# Reading an antibody interface on a Rieske domain

The target, a Rieske domain-containing protein from Cohnella: MSEQWNRHEVCAEGELLPGMRKVITIRKQEVVVLNVDGQLYAIQNRCPHMGVPLEYGAVCGTMVPSEPGSHVYGCHNMIIKCPLHGWEYSLESGQNIFALEKVKIRTYKVNVDDNTVYVLTPIR

The starting antibody Fv: VH: EVQLVESGAEVKKPGSSVKVSCMASGGSSDIPTFSWVRQAPGQGLEWMGGIIMVLDASNYAQKFQGRVTITADASTSTVYMELSSLRSEDTAVYYCARNGLIYDDDTSVYYMAVWGQGTTVTVSS VL: QSALTQPASLSGSPGQSITISCSGSSSFIESNPAVSWYQQHPGKAPKLIIYDDDKRPSGVSDRLSGSKSGTTASLTISGLQAEDEADYYCSSYYSSLNAVFGGGTKLTVL

The predicted pose of the binder on its target:
Amino acid sequence: MSEQWNRHEVCAEGELLPGMRKVITIRKQEVVVLNVDGQLYAIQNRCPHMGVPLEYGAVCGTMVPSEPGSHVYGCHNMIIKCPLHGWEYSLESGQNIFALEKVKIRTYKVNVDDNTVYVLTPIR
Amino acid sequence: EVQLVESGAEVKKPGSSVKVSCMASGGSSDIPTFSWVRQAPGQGLEWMGGIIMVLDASNYAQKFQGRVTITADASTSTVYMELSSLRSEDTAVYYCARNGLIYDDDTSVYYMAVWGQGTTVTVSS
Amino acid sequence: QSALTQPASLSGSPGQSITISCSGSSSFIESNPAVSWYQQHPGKAPKLIIYDDDKRPSGVSDRLSGSKSGTTASLTISGLQAEDEADYYCSSYYSSLNAVFGGGTKLTVL
């Protein structure tokens, strides 16, 4: 099935270096775009818990130096923590890490085209 | 009902710093977020930066990066704005404002709901 | 330079309607952020009069209305009165801690 996408310009690629974050708004929905060690992610900026901005949350997971052979659950997914109470979400899937919570955050595809970063949304 | 009371007028010399306070009173059921806005004589409003008090998370307009620091003391419901390396063009009225927030699902709408009375800062030799 | 552009001044006669425009660059307004409007009388702090494009806070006259279409937000004041003579600013947020104001419009009631 062919999917078509609306593109939303974020910034020039050189303006979103590793460790940086950029927030855009799409129809009053805030999206935070993160560069985590060269990998780009885009997620909803509102934590479902209390509505705080996730852009101020810590990124954790595979960036912890060296526990070789460590099996942190979700260890190959980068995780963002809600800055208020530390609820954890996968940057890749949006899933809450704790199995008892079925809360999910929206994730978005990110594309770089002609040195410009875009967030993609489905055409409705 | 939320009220914001700012500290008194200040006269400063070029090269010095100023720290303006803004005390919030009244109920607080939200995640309190504040803005600092200045207005030079005869000029428009200029957003300087803001803070989410409970997170101690702040951000600044590019023009003020490196010179402005916004902090909060949640125990006293007070927000501070410090501007360093003052110049004559920093002569202005400095307002604090408490942001309003409307959200539904992941929709967010911000606005400056309540304003302080303004603090006049004069920078002169 | 402001990302939001307003006319520097407008004038109208008592009883008339006037519309103040607030235009963003295509890249800014195309993300469709909510617009708020502030009224400022001389020597006073600004006062919120419109939020979320078209909503009025309690206590704001229904003679004031907001709208947004494309890259332009508009504040309309009907039945102009002397008390409407003030400076008017539009504003929008890029994110929770990143806002911008328009340059302001001085409204004169003749």
């Amino acid at each position: 099935m062919s999917e078509q996408w609306n593109r939303h310009e974020v910034c020039a690629e050189g303006e979103l270096l590793p460790g940086m974050r950029k927030v855009i708004t799409i129809r009053k929905q805030e999206v935070v775009v993160l560069n985590v060690d060269g990998q780009l992610y885009a997620i909803q900026n509102r934590c479902p818990h209390m509505g705080v901005p996730l852009e101020y949350g810590a990124v954790c997971g595979t960036m912890v130096p060296s526990e070789p052979g460590s099996h942190v659950y979700g260890c190959h997914n980068m995780i963002i923590k809600c800055p208020l109470h530390g609820w954890e979400y996968s940057l890749e899937s949006g899933q809450n890490i704790f199995a008892l919570e079925k809360v999910k955050i929206r994730t978005y595809k990110v594309n770089v085209d002609d040195n410009t970063v875009y967030v993609l949304t489905p055409i409705r | 009902e939320v009220q914001l009371v700012e500290s008194g007028a200040e006269v400063k010399k070029p090269g010095s710093s100023v720290k303006v306070s803004c005390m919030a009173s009244g109920g607080s059921s939200d995640i309190p977020t504040f803005s600092w806005v200045r207005q030079a004589p005869g000029q428009g409003l200029e957003w300087m930066g803001g803070i989410i008090m409970v997170l101690d998370a702040s951000n600044y307009a590019q023009k003020f990066q490196g010179r402005v620091t916004i902090t909060a003391d949640a125990s006293t419901s007070t927000v501070y704005m410090e501007l360093s390396s003052l110049r004559s063009e920093d002569t202005a009225v400095y307002y604090c404002a408490r942001n309003g927030l409307i959200y539904d699902d992941d929709t967010s709408v911000y606005y400056m709901a309540v304003w302080g009375q303004g603090t006049t800062v004069t920078v002169s030799s | 330079q402001s990302a939001l552009t307003q006319p520097a001044s407008l004038s109208g006669s008592p009883g008339q309607s006037i519309t103040i425009s607030c235009s963003g660059s295509s890249s800014f307004i195309e993300s469709n952020p909510a617009v708020s409007w502030y009224q400022q009388h001389p020597g006073k702090a600004p006062k919120l009069i419109i939020y979320d494009d078209d909503k009025r806070p309690s206590g704001v006259s229904d003679r004031l209305s907001g709208s947004k279409s494309g890259t332009t937000a508009s504040l309309t004041i009907s039945g102009l009165q002397a008390e409407d003579e003030a400076d008017y600013y539009c504003s929008s947020y890029y994110s929770s801690l990143n806002a911008v104001f328009g340059g302001g419009t001085k409204l004169t009631v003749l």

The site spans target Val23 to Glu30, a stretch from Asn45 to Tyr56, and Pro83, Leu84 and Arg106. Binder residues are marked HC (heavy chain) or LC (light chain) and numbered sequentially along each chain; unmarked residues are the target's. Nothing here is measured: every structure and outcome is a computed prediction. Each step is compared with the parent sequence, the best design so far.

## Around Lys28 and Val52

HC Ser108 in CDR-H3 hydrogen-bonds to Arg46 and the Lys28 backbone, while LC Asn32 in CDR-L1 grazes Arg27 and Lys28. Does HC Ser108Trp + LC Asn32Tyr at least match the parent sequence?

No, it is predicted to fall far short, with no reliable binding pose. Either large ring might crowd the Lys28 loop.

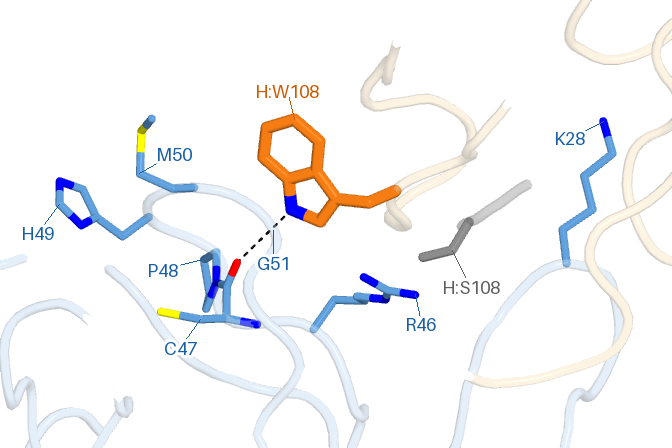
HC Ser108Trp near Lys28 and Arg46 to Gly51, with the old side chain gray, the new one orange and target residues blue. Dashes in these pictures mark polar contacts in a single prediction; the description keeps to bonds found in a majority of the models.

LC Tyr94 in CDR-L3 makes a backbone hydrogen bond with Thr25. How would you describe the impact of LC Tyr94Asp?

Strongly negative, in the prediction. The complex no longer settles into a trustworthy arrangement, perhaps because a small, charged side chain supports this loop poorly.

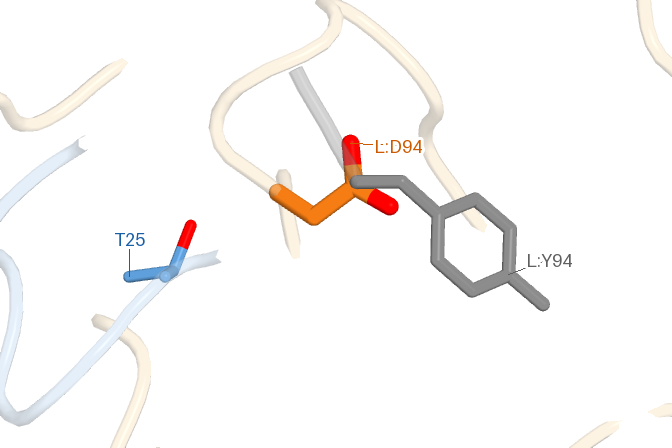
LC Tyr94Asp beside Thr25.

HC Ile31 in CDR-H1 rests on Val52, and LC Leu97 in CDR-L3 on Tyr56. Is predicted binding stronger or weaker with HC Ile31Thr + LC Leu97Met?

Neither; about equal, so the parent sequence stays. The threonine still meets Val52, while the methionine only brushes Tyr56. Similarly sized side chains seem tolerable here.

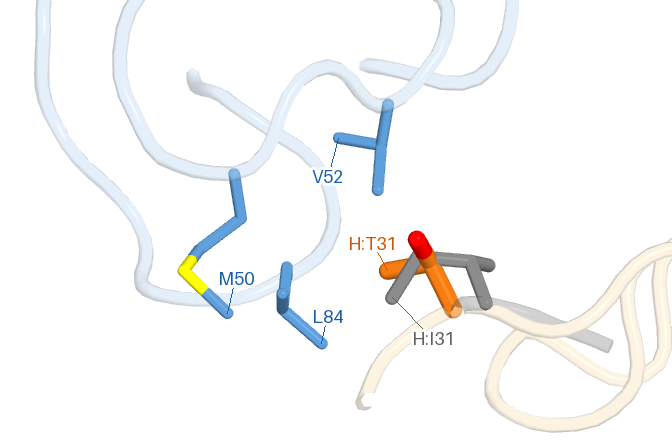
HC Ile31Thr with Met50, Val52 and Leu84.

LC Asn32 lies at the fringe of Arg27 and Lys28. Is binding better after LC Asn32Gly, or not?

Better, the model says, and this becomes the parent sequence. Glycine makes equally little contact, so contacts do not explain the gain. Its flexibility may help CDR-L1 fit against the target.

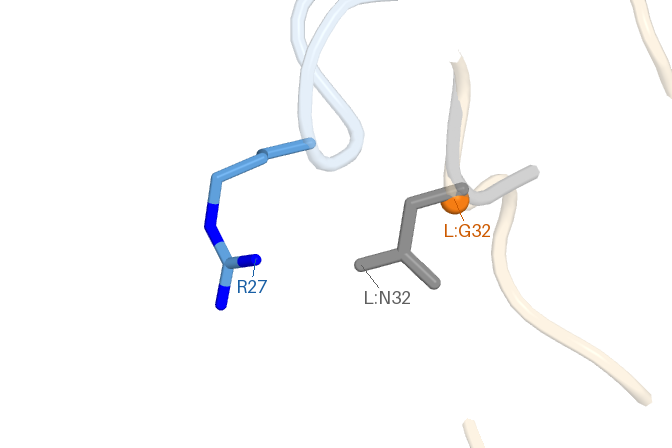
LC Asn32Gly beside Arg27.

## The patch from Met50 to Tyr56

HC Leu55 in CDR-H2 leans on Pro83 and Leu84. If the binder carried HC Leu55Ile, would binding get stronger?

No, it is expected to stay about the same, and leucine is retained. Isoleucine keeps both contacts and reaches Tyr56, and LC Ser96 gains a backbone hydrogen bond with Glu30. Either greasy side chain apparently suits this nonpolar surface.

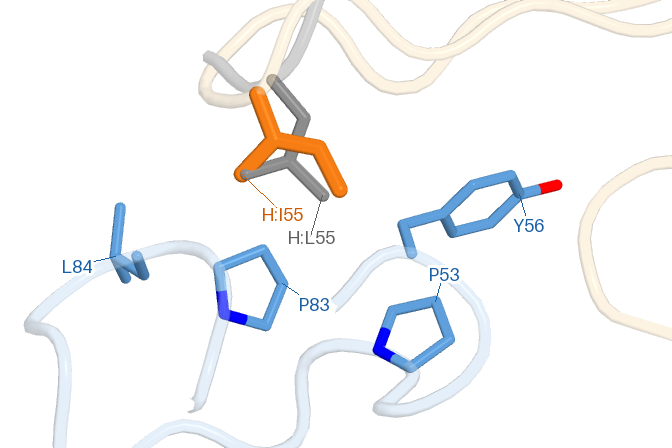
HC Leu55Ile among Pro53, Tyr56, Pro83 and Leu84.

HC Ala57 in CDR-H2 sits against Tyr56. Is HC Ala57Pro at least as good as the parent sequence?

No, its predicted binding falls short. Proline still touches Tyr56, but HC Val54 loses Leu84 as HC Ile31 picks it up, and CDR-H3 gains contacts with Gln44 and Arg46. The rigid ring may shift the loop unfavorably.

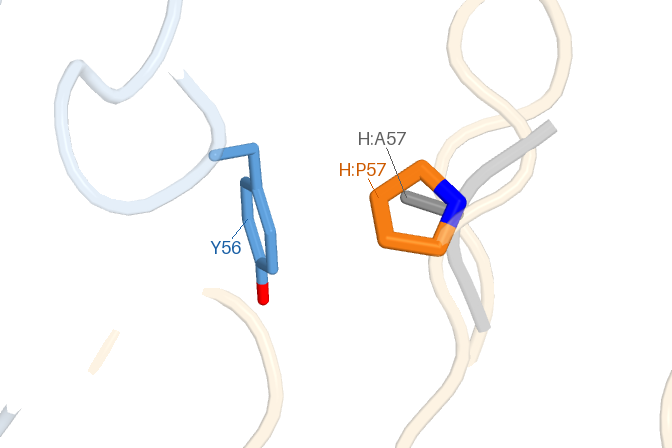
HC Ala57Pro against Tyr56.

HC Ile31 now touches both Met50 and Val52. What impact would you expect from HC Ile31Trp?

Positive, most likely, and the substitution is carried forward. Tryptophan covers Gly51, Val52 and Pro53 and hydrogen-bonds to the Met50 backbone. HC Leu55 and LC Ser96 also engage Tyr56. A broad ring with a hydrogen-bond donor plausibly exploits this exposed backbone as neither isoleucine nor threonine does.

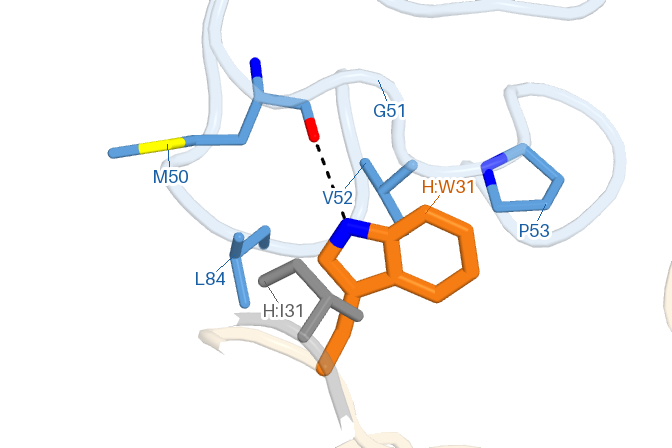
HC Ile31Trp with Met50 to Pro53 and Leu84.

## Glu30 and the surrounding surface

HC Ser108 pairs with the Lys28 backbone and now touches Glu30, to which HC Tyr110, also in CDR-H3, hydrogen-bonds. Which word fits HC Ser108Thr + HC Tyr110Arg: stronger or weaker?

Stronger, as computed, and both join the parent sequence. Threonine keeps serine's contacts, arginine forms a salt bridge with Glu30, and LC Ser96 gains Pro53 and Glu55. Charge pairing is an appealing explanation, but neither substitution is tested alone.

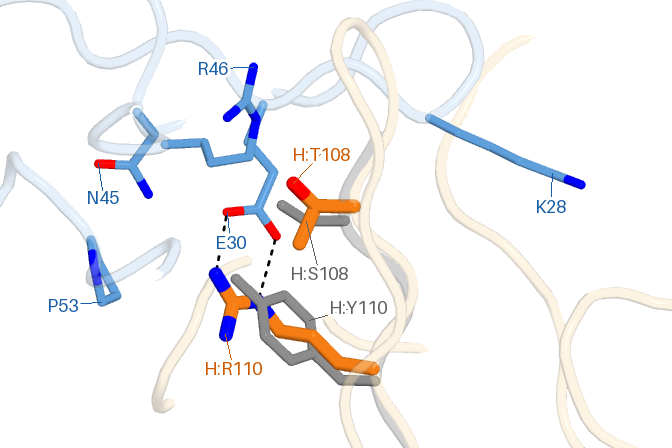
HC Ser108Thr + HC Tyr110Arg with Lys28, Glu30, Asn45, Arg46 and Pro53.

HC Ser58 in CDR-H2 has no lasting contact with the target. Is binding better after HC Ser58Thr?

Not better; the prediction is essentially unchanged, and serine stays. Threonine also makes no steady contact, which probably explains the indifference, although HC Tyr103 loses a hydrogen bond to the Met50 backbone.

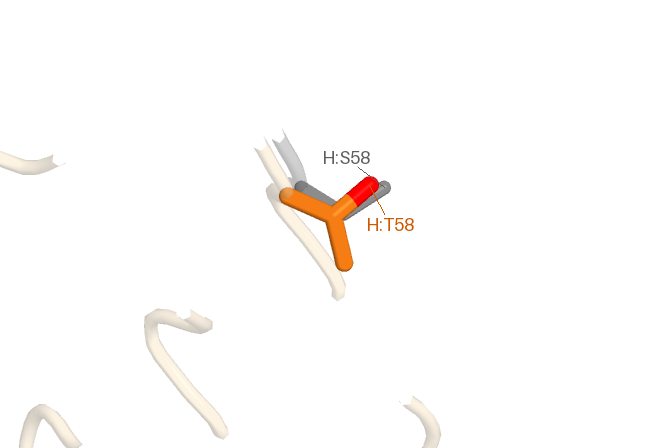
HC Ser58Thr, with no target residue close enough to draw.

LC Ser96 in CDR-L3 nestles against Pro53 and hydrogen-bonds to Glu55 and Tyr56. Would LC Ser96Lys strengthen binding?

No, it is predicted to weaken it sharply, leaving no dependable pose. Despite the acidic residues nearby, lysine is probably too long for serine's niche.

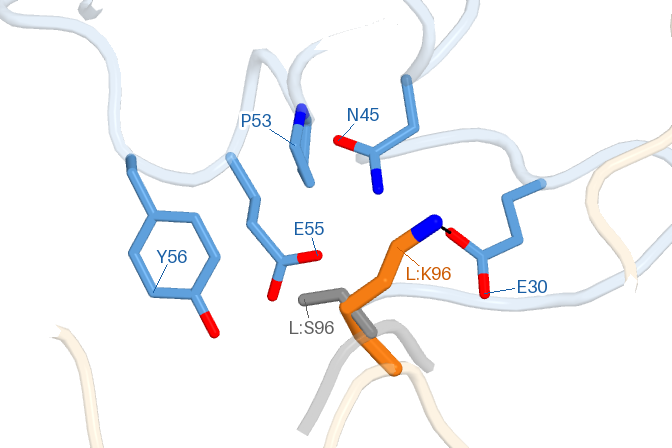
LC Ser96Lys among Glu30, Asn45, Pro53, Glu55 and Tyr56.

LC Tyr94 by now only skims Val23 and Thr25. Does LC Tyr94Ile at least equal the parent sequence?

Yes, it roughly matches it in the prediction, without replacing it. Isoleucine skims the same residues. Given the aspartate result on an earlier parent sequence, this position may need nonpolar bulk more than an aromatic ring.

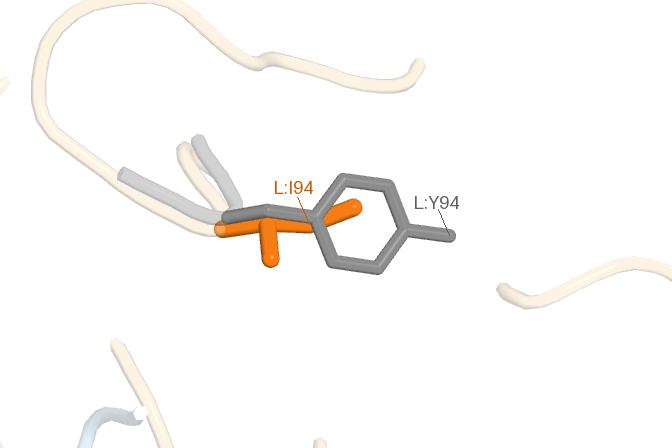
LC Tyr94Ile, with no target residue near enough to show.

In CDR-L1, LC Ser27 brushes Thr25 and LC Ala34 lies against Lys28. How would you describe the effect of LC Ser27Thr + LC Ala34Glu?

Very negative, most likely. The threonine loses touch with the target, and the glutamate meets Lys28 without forming a salt bridge. LC Ser31 and LC Gly32 lose their backbone hydrogen bonds to Arg27 and Lys28, HC Leu55 trades Tyr56 for Leu84, and LC Lys55 approaches the like-charged Lys28. Either substitution may displace CDR-L1.

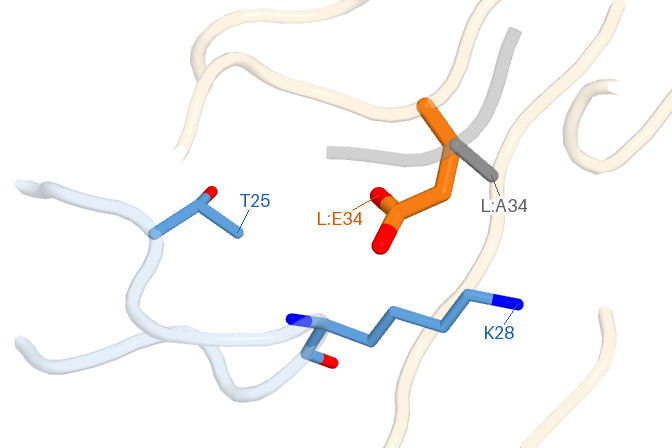
LC Ala34Glu with Thr25 and Lys28.

HC Leu55 contacts Tyr56 and Pro83, and HC Arg110 is salt-bridged to Glu30. Does HC Leu55Ile + HC Arg110Lys bind more strongly or more weakly?

Much more weakly, by prediction. Yet isoleucine adds Val52 and Leu84, and lysine keeps the salt bridge, though HC Thr108 loses Glu30. Since HC Leu55Ile was neutral earlier, suspicion falls on lysine, which lacks arginine's broad hydrogen-bonding head, but the pair leaves this unproven.

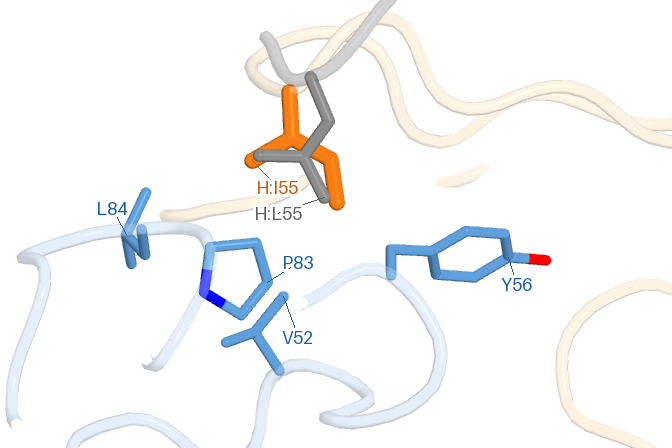
HC Leu55Ile among Val52, Tyr56, Pro83 and Leu84.

HC Arg110 still holds its salt bridge to Glu30. Is binding better after HC Arg110His, or not?

Not better; it is modelled as worse. Histidine offers Glu30 only a hydrogen bond, and LC Ser96 loses Pro53, Glu55 and Tyr56. The shorter, mostly neutral ring may anchor this region less well.

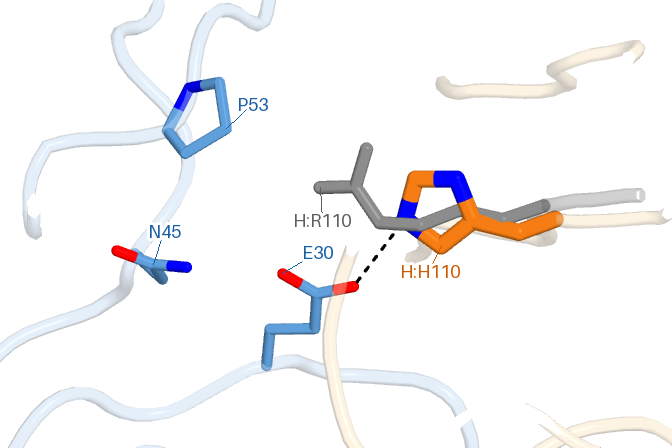
HC Arg110His with Glu30, Asn45 and Pro53.

## What this target wants

The best design carries HC Ile31Trp + HC Ser108Thr + HC Tyr110Arg + LC Asn32Gly and is predicted to bind far better than the starting Fv.

Its sequence: VH: EVQLVESGAEVKKPGSSVKVSCMASGGSSDWPTFSWVRQAPGQGLEWMGGIIMVLDASNYAQKFQGRVTITADASTSTVYMELSSLRSEDTAVYYCARNGLIYDDDTTVRYMAVWGQGTTVTVSS VL: QSALTQPASLSGSPGQSITISCSGSSSFIESGPAVSWYQQHPGKAPKLIIYDDDKRPSGVSDRLSGSKSGTTASLTISGLQAEDEADYYCSSYYSSLNAVFGGGTKLTVL

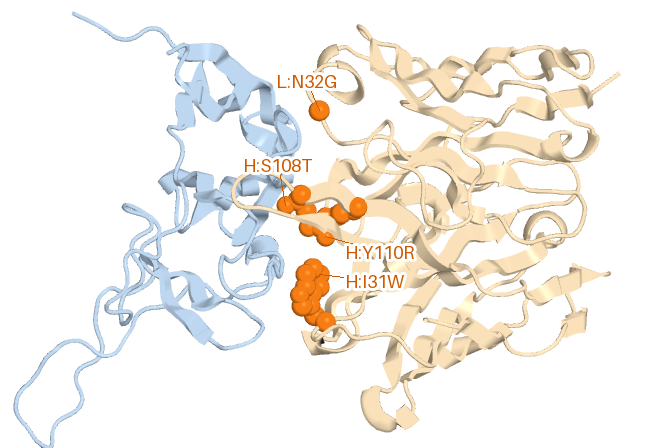
The final complex, with the target pale blue, the binder pale orange and the changed side chains as orange spheres.

The predictions favor tryptophan at HC 31 over Met50 to Pro53, and nonpolar side chains at HC 52, HC 55, HC 57 and LC 97 around Tyr56. They favor arginine at HC 110 facing Glu30, beside a small residue at HC 108 whose backbone pairs with Lys28. Glycine suits LC 32, serine suits LC 96, and tyrosine or isoleucine suits LC 94. Salt bridges from LC Asp52 and LC Asp53 to Lys28, and from HC Asp106 to Arg106, are present from the start, though never varied.

The predictions argue against proline at HC 57, aspartate at LC 94, lysine at LC 96 and histidine at HC 110. Paired substitutions also cast doubt on lysine at HC 110 and on added bulk near Lys28. A nearby opposite charge is not, by itself, enough to make a charged side chain favorable.